# Fitting a helical minibinder to Moraxella DsbC

The site on this target, the probable thiol:disulfide interchange protein DsbC from Moraxella, poses a problem of mixed chemistry. Aromatic and aliphatic side chains lie among serines, lysines and exposed loop backbone, so a binder has to cover greasy surface without stranding polar groups.

Target sequence: MFKKLLCCSLLLCASVAYADRLWQSLNLKNSLVFKKGRGEQQAAMITDINCGYCRMLEKELDQIDNVTIYKFLTPLQGGYSQSVSIWCAANRNSAYVRSTQLQEAPKVASCSNPISSNLAWFYKKQLVGTPALIKPNGEIKYGHATKEEIKQWLKSR

Starting binder, 71 residues: QFFLLGLARRLLNANEDDLDEFYEEFEEYLRRIGIDDEEDRDEAMNAFKEMLRDFVQNRRGSRFFRRLLQQ

Predicted starting complex, target first:
């Protein structure tokens, strides 16, 4: 009994120490939250509305169920004010979808927003491009991926 | 994307004395993408400086370079 508890404790400590630093550095309040179904699988997406690969990845992500995706607007290629306008929209998730799927310019809006903080985080953590998918275990997947690749990647611990 | 790839190539040969040029280019870049507020630019600039110092100190062992290989 005592040996089993000690082994479980050591495994949990090691797992936390190695797996969670990148994910734990995410400020999830700075994200747009897209939950599908029960949303039990989690990912973060570093996204730029002016990035074609980001828009391609969105089409694959739309086909995945039982996932919560925290999307961080990170305007690396310009369109900073457009990202601010999406965040400040009355329905920011709808504004994001219209901008990425329809390439519709968002209605101009301003407010207190996290867009510069998202950019700072990107560079502080030395990410190298968008789109980037991040799992709670800290694993990063860059660029385009098919829904099958993403489903398999989400299943790995 | 092309900015970060071009940056990585130039950084392989950079030393501490070369970093001021990169900082100036990055500030101009932040203005070009539309960040008008100085305090907002400063936050991103400080993060960029931290990244470049790590790269110069660690080269191919840096987090930035390792993430490039994952791409």
């Amino acid at each position: 009994m005592f040996k089993k508890l000690l082994c479980c404790s050591l495994l949990l400590c090691a797992s936390v120490a190695y797996a969670d630093r990148l994910w734990q550095s995410l400020n999830l309040k700075n994200s747009l939250v897209f939950k599908k179904g029960r949303g039990e699988q989690q990912a973060a997406m570093i996204t730029d509305i002016n990035c074609g690969y980001c828009r391609m990845l969105e089409k694959e992500l739309d086909q995945i169920d039982n996932v919560t995706i925290y999307k961080f607007l990170t305007p690396l290629q310009g369109g900073y004010s457009q990202s601010v306008s999406i965040w400040c929209a009355a329905n920011r998730n709808s504004a994001y979808v219209r901008s990425t799927q329809l390439q519709e310019a968002p209605k101009v809006a301003s407010c207190s927003n996290p867009i510069s903080s998202n950019l700072a985080w990107f560079y502080k953590k030395q990410l190298v491009g968008t789109p980037a998918l991040i799992k709670p275990n800290g694993e990063i997947k860059y660029g385009h991926a098919t829904k099958e690749e993403i489903k398999q990647w989400l299943k790995s611990r | 994307q092309f900015f970060l790839l071009g940056l990585a190539r130039r950084l392989l040969n950079a030393n501490e004395d070369d970093l001021d040029e990169f900082y100036e280019e990055f500030e101009e870049y932040l203005r070009r993408i539309g960040i008008d507020d100085e305090e907002d630019r400063d936050e991103a600039m400080n993060a960029f400086k931290e990244m470049l110092r790590d790269f110069v100190q660690n080269r191919r062992g840096s987090r930035f370079f390792r993430r490039l290989l994952q791409q």

All structures and changes in binding come from computation, and none has been checked by experiment. Each trial makes one or two swaps in the incumbent, the best binder so far, and is compared with it.

## The N-terminus and the hydrophobic contacts

Problem: What does Q1->N do at the binder's N-terminus?

Solution: It scores below the incumbent. Q1 grazes target G129 and T130, while the shorter asparagine grazes target L76 and G129. Elsewhere, binder F48 loses target Y123, binder L4 and Y29 gain it, and binder Q71 adds a backbone hydrogen bond to target V128. These mixed shifts do not clearly explain the decline.

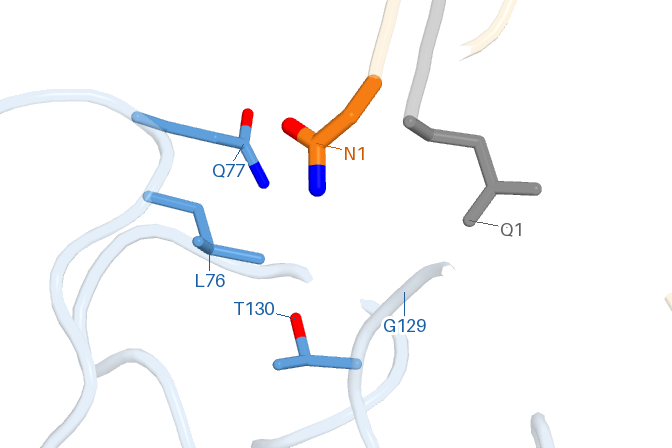
Q1->N near target L76, Q77, G129 and T130, with the old side chain gray, the new one orange and target residues blue. Only one of the repeated predictions is pictured each time, with dashes for its possible hydrogen bonds; a bond that most other predictions lack is treated as absent in the text.

Problem: How does G34->L + L68->W fare, in the loop after helix 2 and in helix 4?

Solution: The variant is far less likely to bind, by the model, and cannot be placed reliably. In the incumbent, G34 skims target Y80 and L68 rests on target V128. Leucine may restrict a turn that glycine makes easily, or tryptophan may be too bulky. The pair does not separate these possibilities.

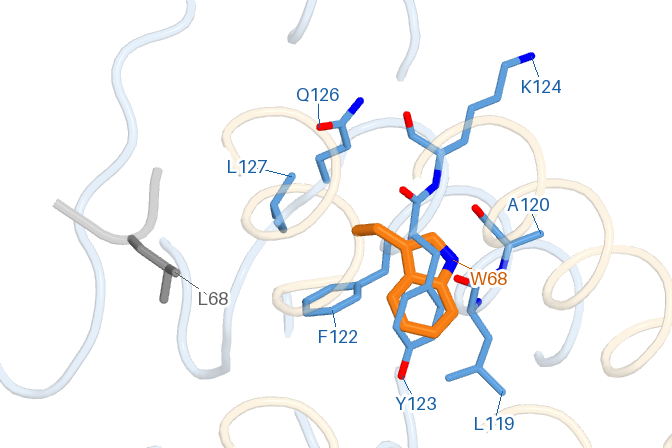
L68->W laid onto the earlier pose, with target L119, A120, F122, Y123, K124, Q126 and L127.

Problem: What follows from F26->A + I35->F, in helix 2 and the next loop?

Solution: It scores far below the incumbent, with no dependable binding arrangement. F26 lies against target Y123 and I35 against target Y80. Alanine could leave a cavity at the former and phenylalanine could crowd the latter, but neither swap can be blamed alone.

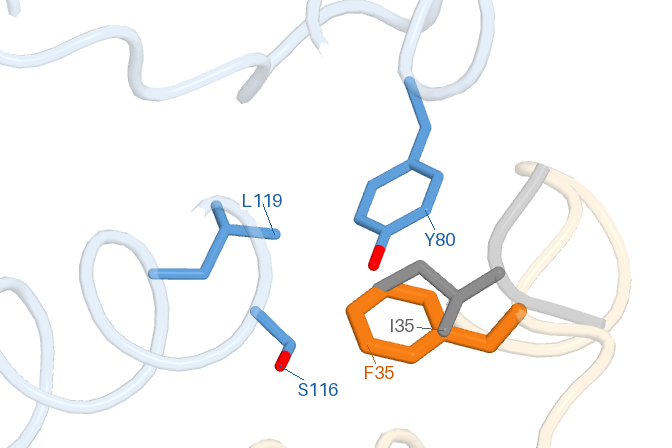
I35->F laid onto the earlier pose, with target Y80, S116 and L119.

Problem: What is the effect of F48->E in helix 3?

Solution: It is expected to reduce affinity sharply, and the model finds no convincing complex. F48 meets the ring of target Y123. Glutamate probably fails because it replaces an aromatic surface with a charge that is costly to bury.

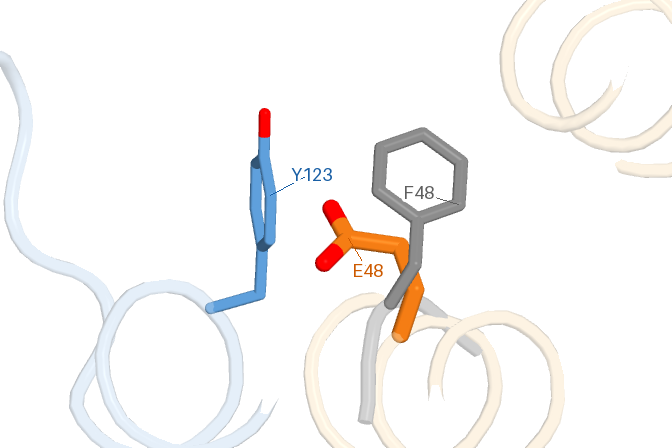
F48->E laid onto the earlier pose, with target Y123.

## The loop by target Y80 and the polar contacts

Problem: How does I35->V compare, in the loop between helices 2 and 3?

Solution: It is far superior by the score and becomes the incumbent. Valine keeps the contact with target Y80 using one carbon fewer. Binder L4 gains target Y123, while binder A47 loses it. A smaller branched residue may let the binder settle more comfortably, which would fit the earlier result for the pair containing F35, though the contacts hardly explain so large a gain.

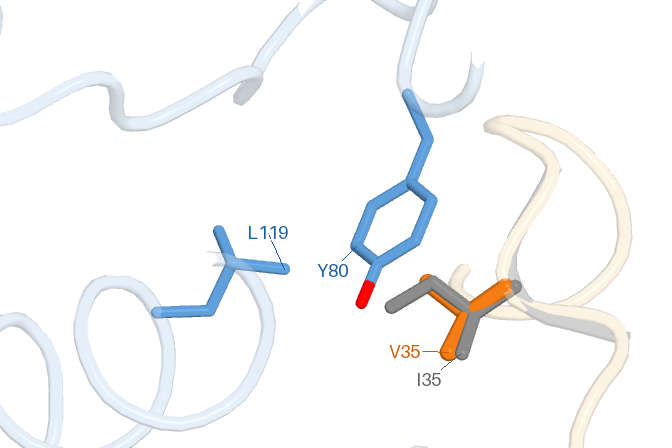
I35->V beside target Y80 and L119.

Problem: What about Y29->F + E50->V, in helices 2 and 3?

Solution: The pair scores far below the incumbent and yields no trustworthy pose. Y29 hydrogen-bonds to the backbone of target L76, and phenylalanine lacks the hydroxyl to do so. E50 only brushes target K124, but valine removes a complementary charge and suits helices less well. Either change could contribute.

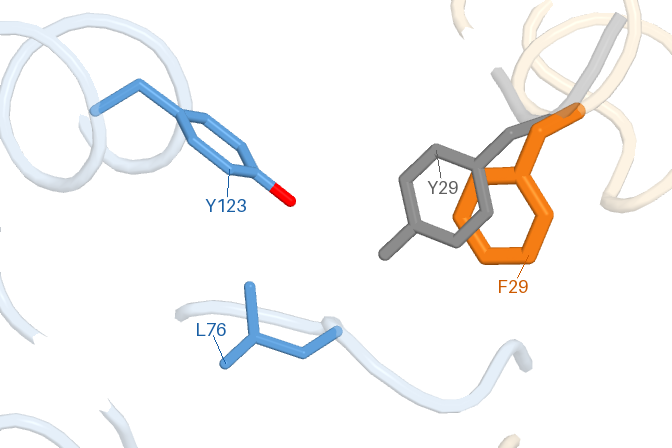
Y29->F laid onto the earlier pose, with target L76 and Y123.

Problem: What does D54->T do in helix 3?

Solution: The binder is less likely to bind, by the model. D54 hydrogen-bonds to target Q126, whereas threonine makes only a glancing contact. The carboxylate apparently offers a reach and geometry that the hydroxyl cannot match.

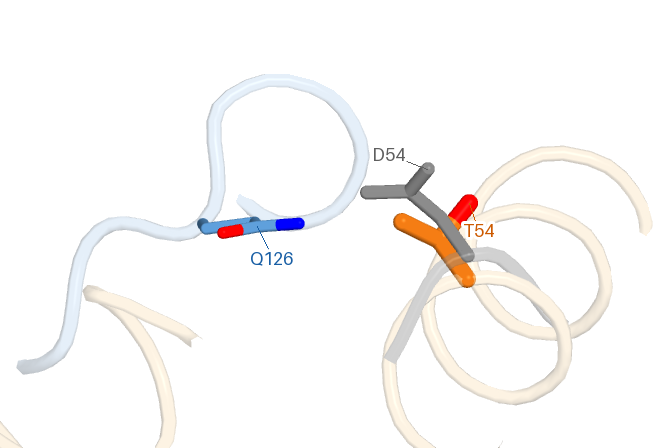
D54->T beside target Q126.

## Helix 3 and its neighbours

Problem: How does A44->I + R63->E fare, in helices 3 and 4?

Solution: It is expected to enhance affinity, and both swaps enter the incumbent. A44 only skims target A120, but isoleucine reaches target S116, L119 and Y123, plausibly filling spare room with nonpolar surface. R63 has no stable contact in the preceding incumbent, while glutamate lies against target Q126. Binder R67 and Q71 also gain contacts with target V128, and binder L4 loses target Y123. This trial cannot divide the credit.

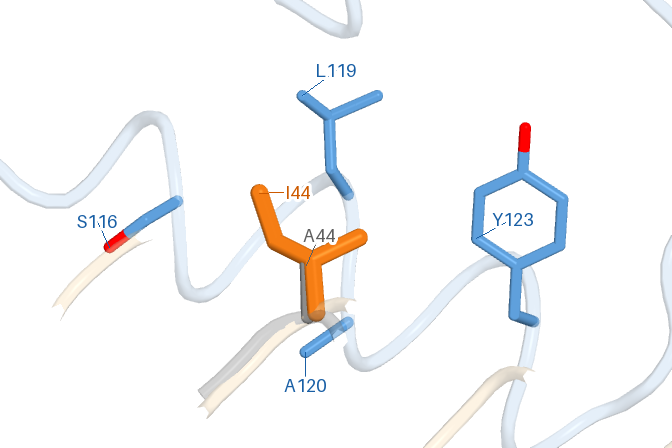
A44->I among target S116, L119, A120 and Y123.

Problem: What comes of F3->L in helix 1?

Solution: It scores level with the incumbent and is not kept. Neither side chain holds a lasting target contact, which probably explains the indifference. Binder Q71 loses its hydrogen bond to the backbone of target V128 at no evident cost.

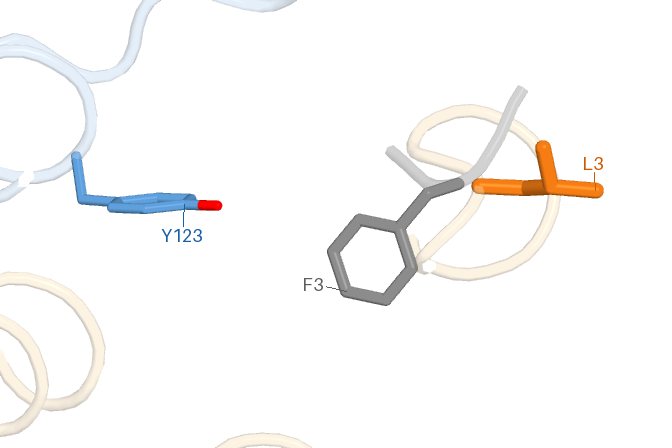
F3->L with target Y123.

Problem: What is the result of D40->E + A47->G, both in helix 3?

Solution: Predicted affinity is about unchanged, so the incumbent stays. D40 hydrogen-bonds to target S116, while the longer glutamate bonds to target Y80 and still touches S116. Glycine loosens the contact that A47 makes with target A120, Y123 and K124. Binder E50 moves against target K124, and binder Q1 against target G129. Gains and losses may cancel, or may all be small.

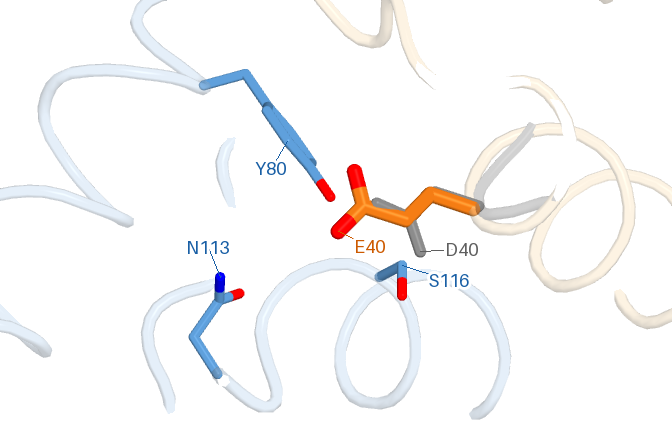
D40->E near target Y80, N113 and S116.

## Helices 1 and 4 and the surrounding contacts

Problem: How does E63->R + Q70->S compare, both in helix 4?

Solution: It is about equal by the score and is set aside. The restored arginine only brushes target K125 and Q126, and serine gives up the faint contact of Q70 with target Y142. This hints that I44 supplied most of the earlier gain, although the accompanying serine prevents a clean test.

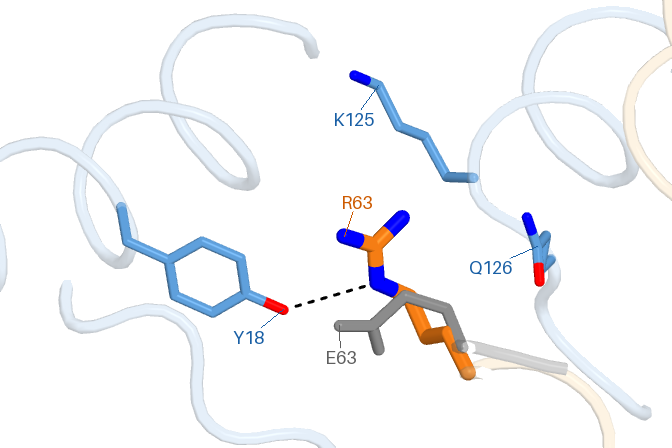
E63->R near target Y18, K125 and Q126.

Problem: What does L69->A do in helix 4?

Solution: The variant is about as likely to bind, by the model, and is not adopted. Neither residue engages the target consistently, so size seems to matter little here. Binder Q1 gains a hydrogen bond to the backbone of target T130, as binder Q71 loses its bond to target V128.

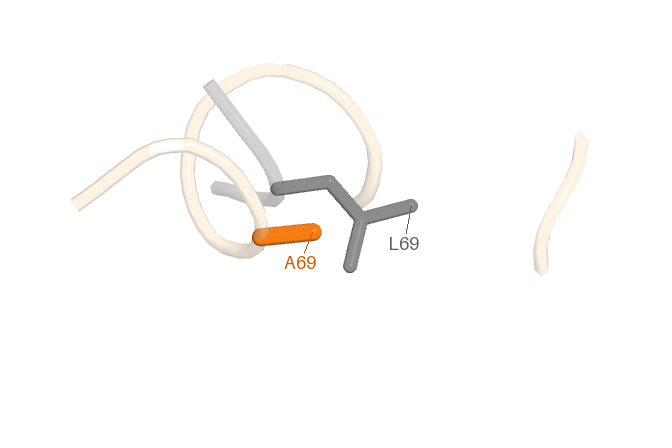
L69->A, with no target residue close enough to be drawn.

Problem: What follows from L4->M + G34->W, in helix 1 and the loop after helix 2?

Solution: It is inferior by the score. L4 touches target F122 and V128, while methionine keeps V128 and trades F122 for Y123. Tryptophan, despite its size, only skims target Y80, as glycine does. The backbone hydrogen bond between binder I33 and target Y80 disappears, as does the bond from binder Q71 to target V128. Both variants that replace G34 score lower, suggesting that the turn prefers glycine, but each carries a second swap.

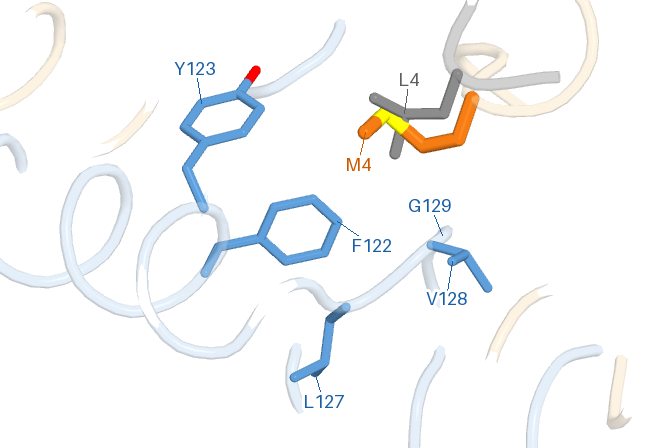
L4->M among target F122, Y123, L127, V128 and G129.

Problem: How do Q1->N + F3->L behave together at the N-terminus?

Solution: They score on a par with the incumbent, which stays. Asparagine gives up the light contacts of Q1 with target V128, G129 and T130, and position 3 remains unengaged. Binder E63 and R67 pick up target Y18, while binder L4 loses target F122. The earlier penalty for Q1->N evidently depends on context.

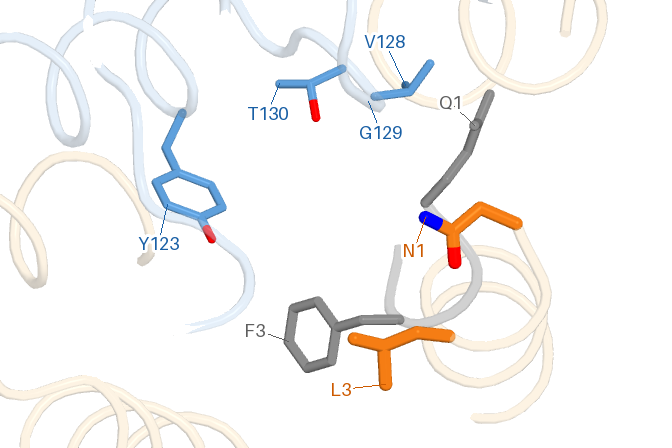
Q1->N + F3->L with target Y123, V128, G129 and T130.

Problem: What is the effect of R67->Y in helix 4?

Solution: Little change in affinity is expected, and arginine is retained. R67 hydrogen-bonds to the backbone of target K125 and lies against target L127 and V128, while tyrosine keeps only V128. Binder Q71 also leaves target V128, and binder L4 shifts from target F122 to Y123. The ring may compensate, or these contacts may contribute little.

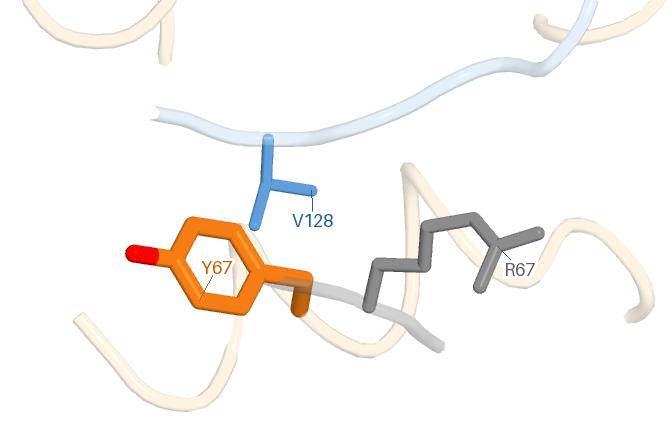
R67->Y beside target V128, with the old binder laid onto the new pose.

Problem: What does A47->G do alone in helix 3?

Solution: It scores about the same as the incumbent and is not kept. Removing the methyl group loosens contact with target A120, Y123 and K124. Binder E50 again moves against target K124, perhaps compensating, and binder Q71 loses its bond to target V128. This neutral result suggests that D40->E is also tolerated.

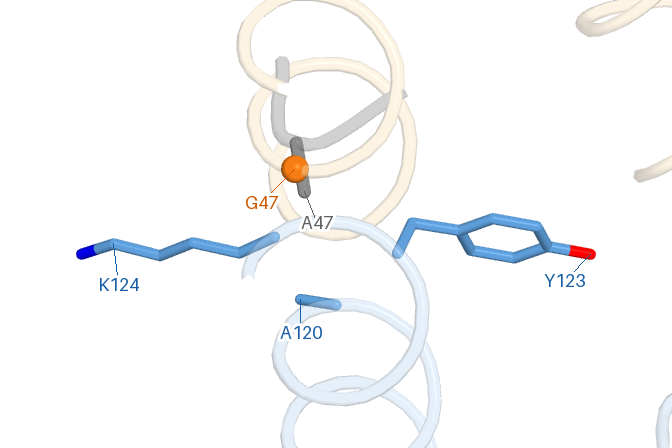
A47->G beside target A120, Y123 and K124.

## The whole interface

The best design carries I35->V + A44->I + R63->E. It scores far above the start, and its interface is predicted with confidence.

Final binder: QFFLLGLARRLLNANEDDLDEFYEEFEEYLRRIGVDDEEDRDEIMNAFKEMLRDFVQNRRGSEFFRRLLQQ

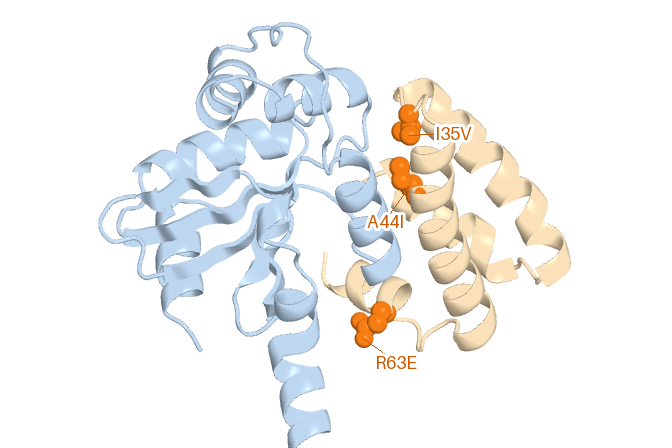
The final complex, with the target pale blue, the binder pale orange and side chains that differ from the start as orange spheres.

The predictions favor a nonpolar cluster around target Y123, made of binder F26, I44, A47, F48 and M51. Binder L4, F64 and L68 cover target V128, and a compact valine at binder position 35 suits target Y80. Around these, the favored polar groups are binder D54 for target Q126, the hydroxyl of binder Y29 for the backbone of target L76, and acids at binder positions 40 and 43 near target S116. Binder positions 3, 47, 63, 67 and 69 appear tolerant of the swaps tried.

The clearest changes to avoid are glutamate at binder position 48 and threonine at 54. On the weaker evidence of paired swaps, the predictions also favor keeping binder L4, F26, Y29, G34 and E50, and avoiding large rings at binder positions 35 and 68.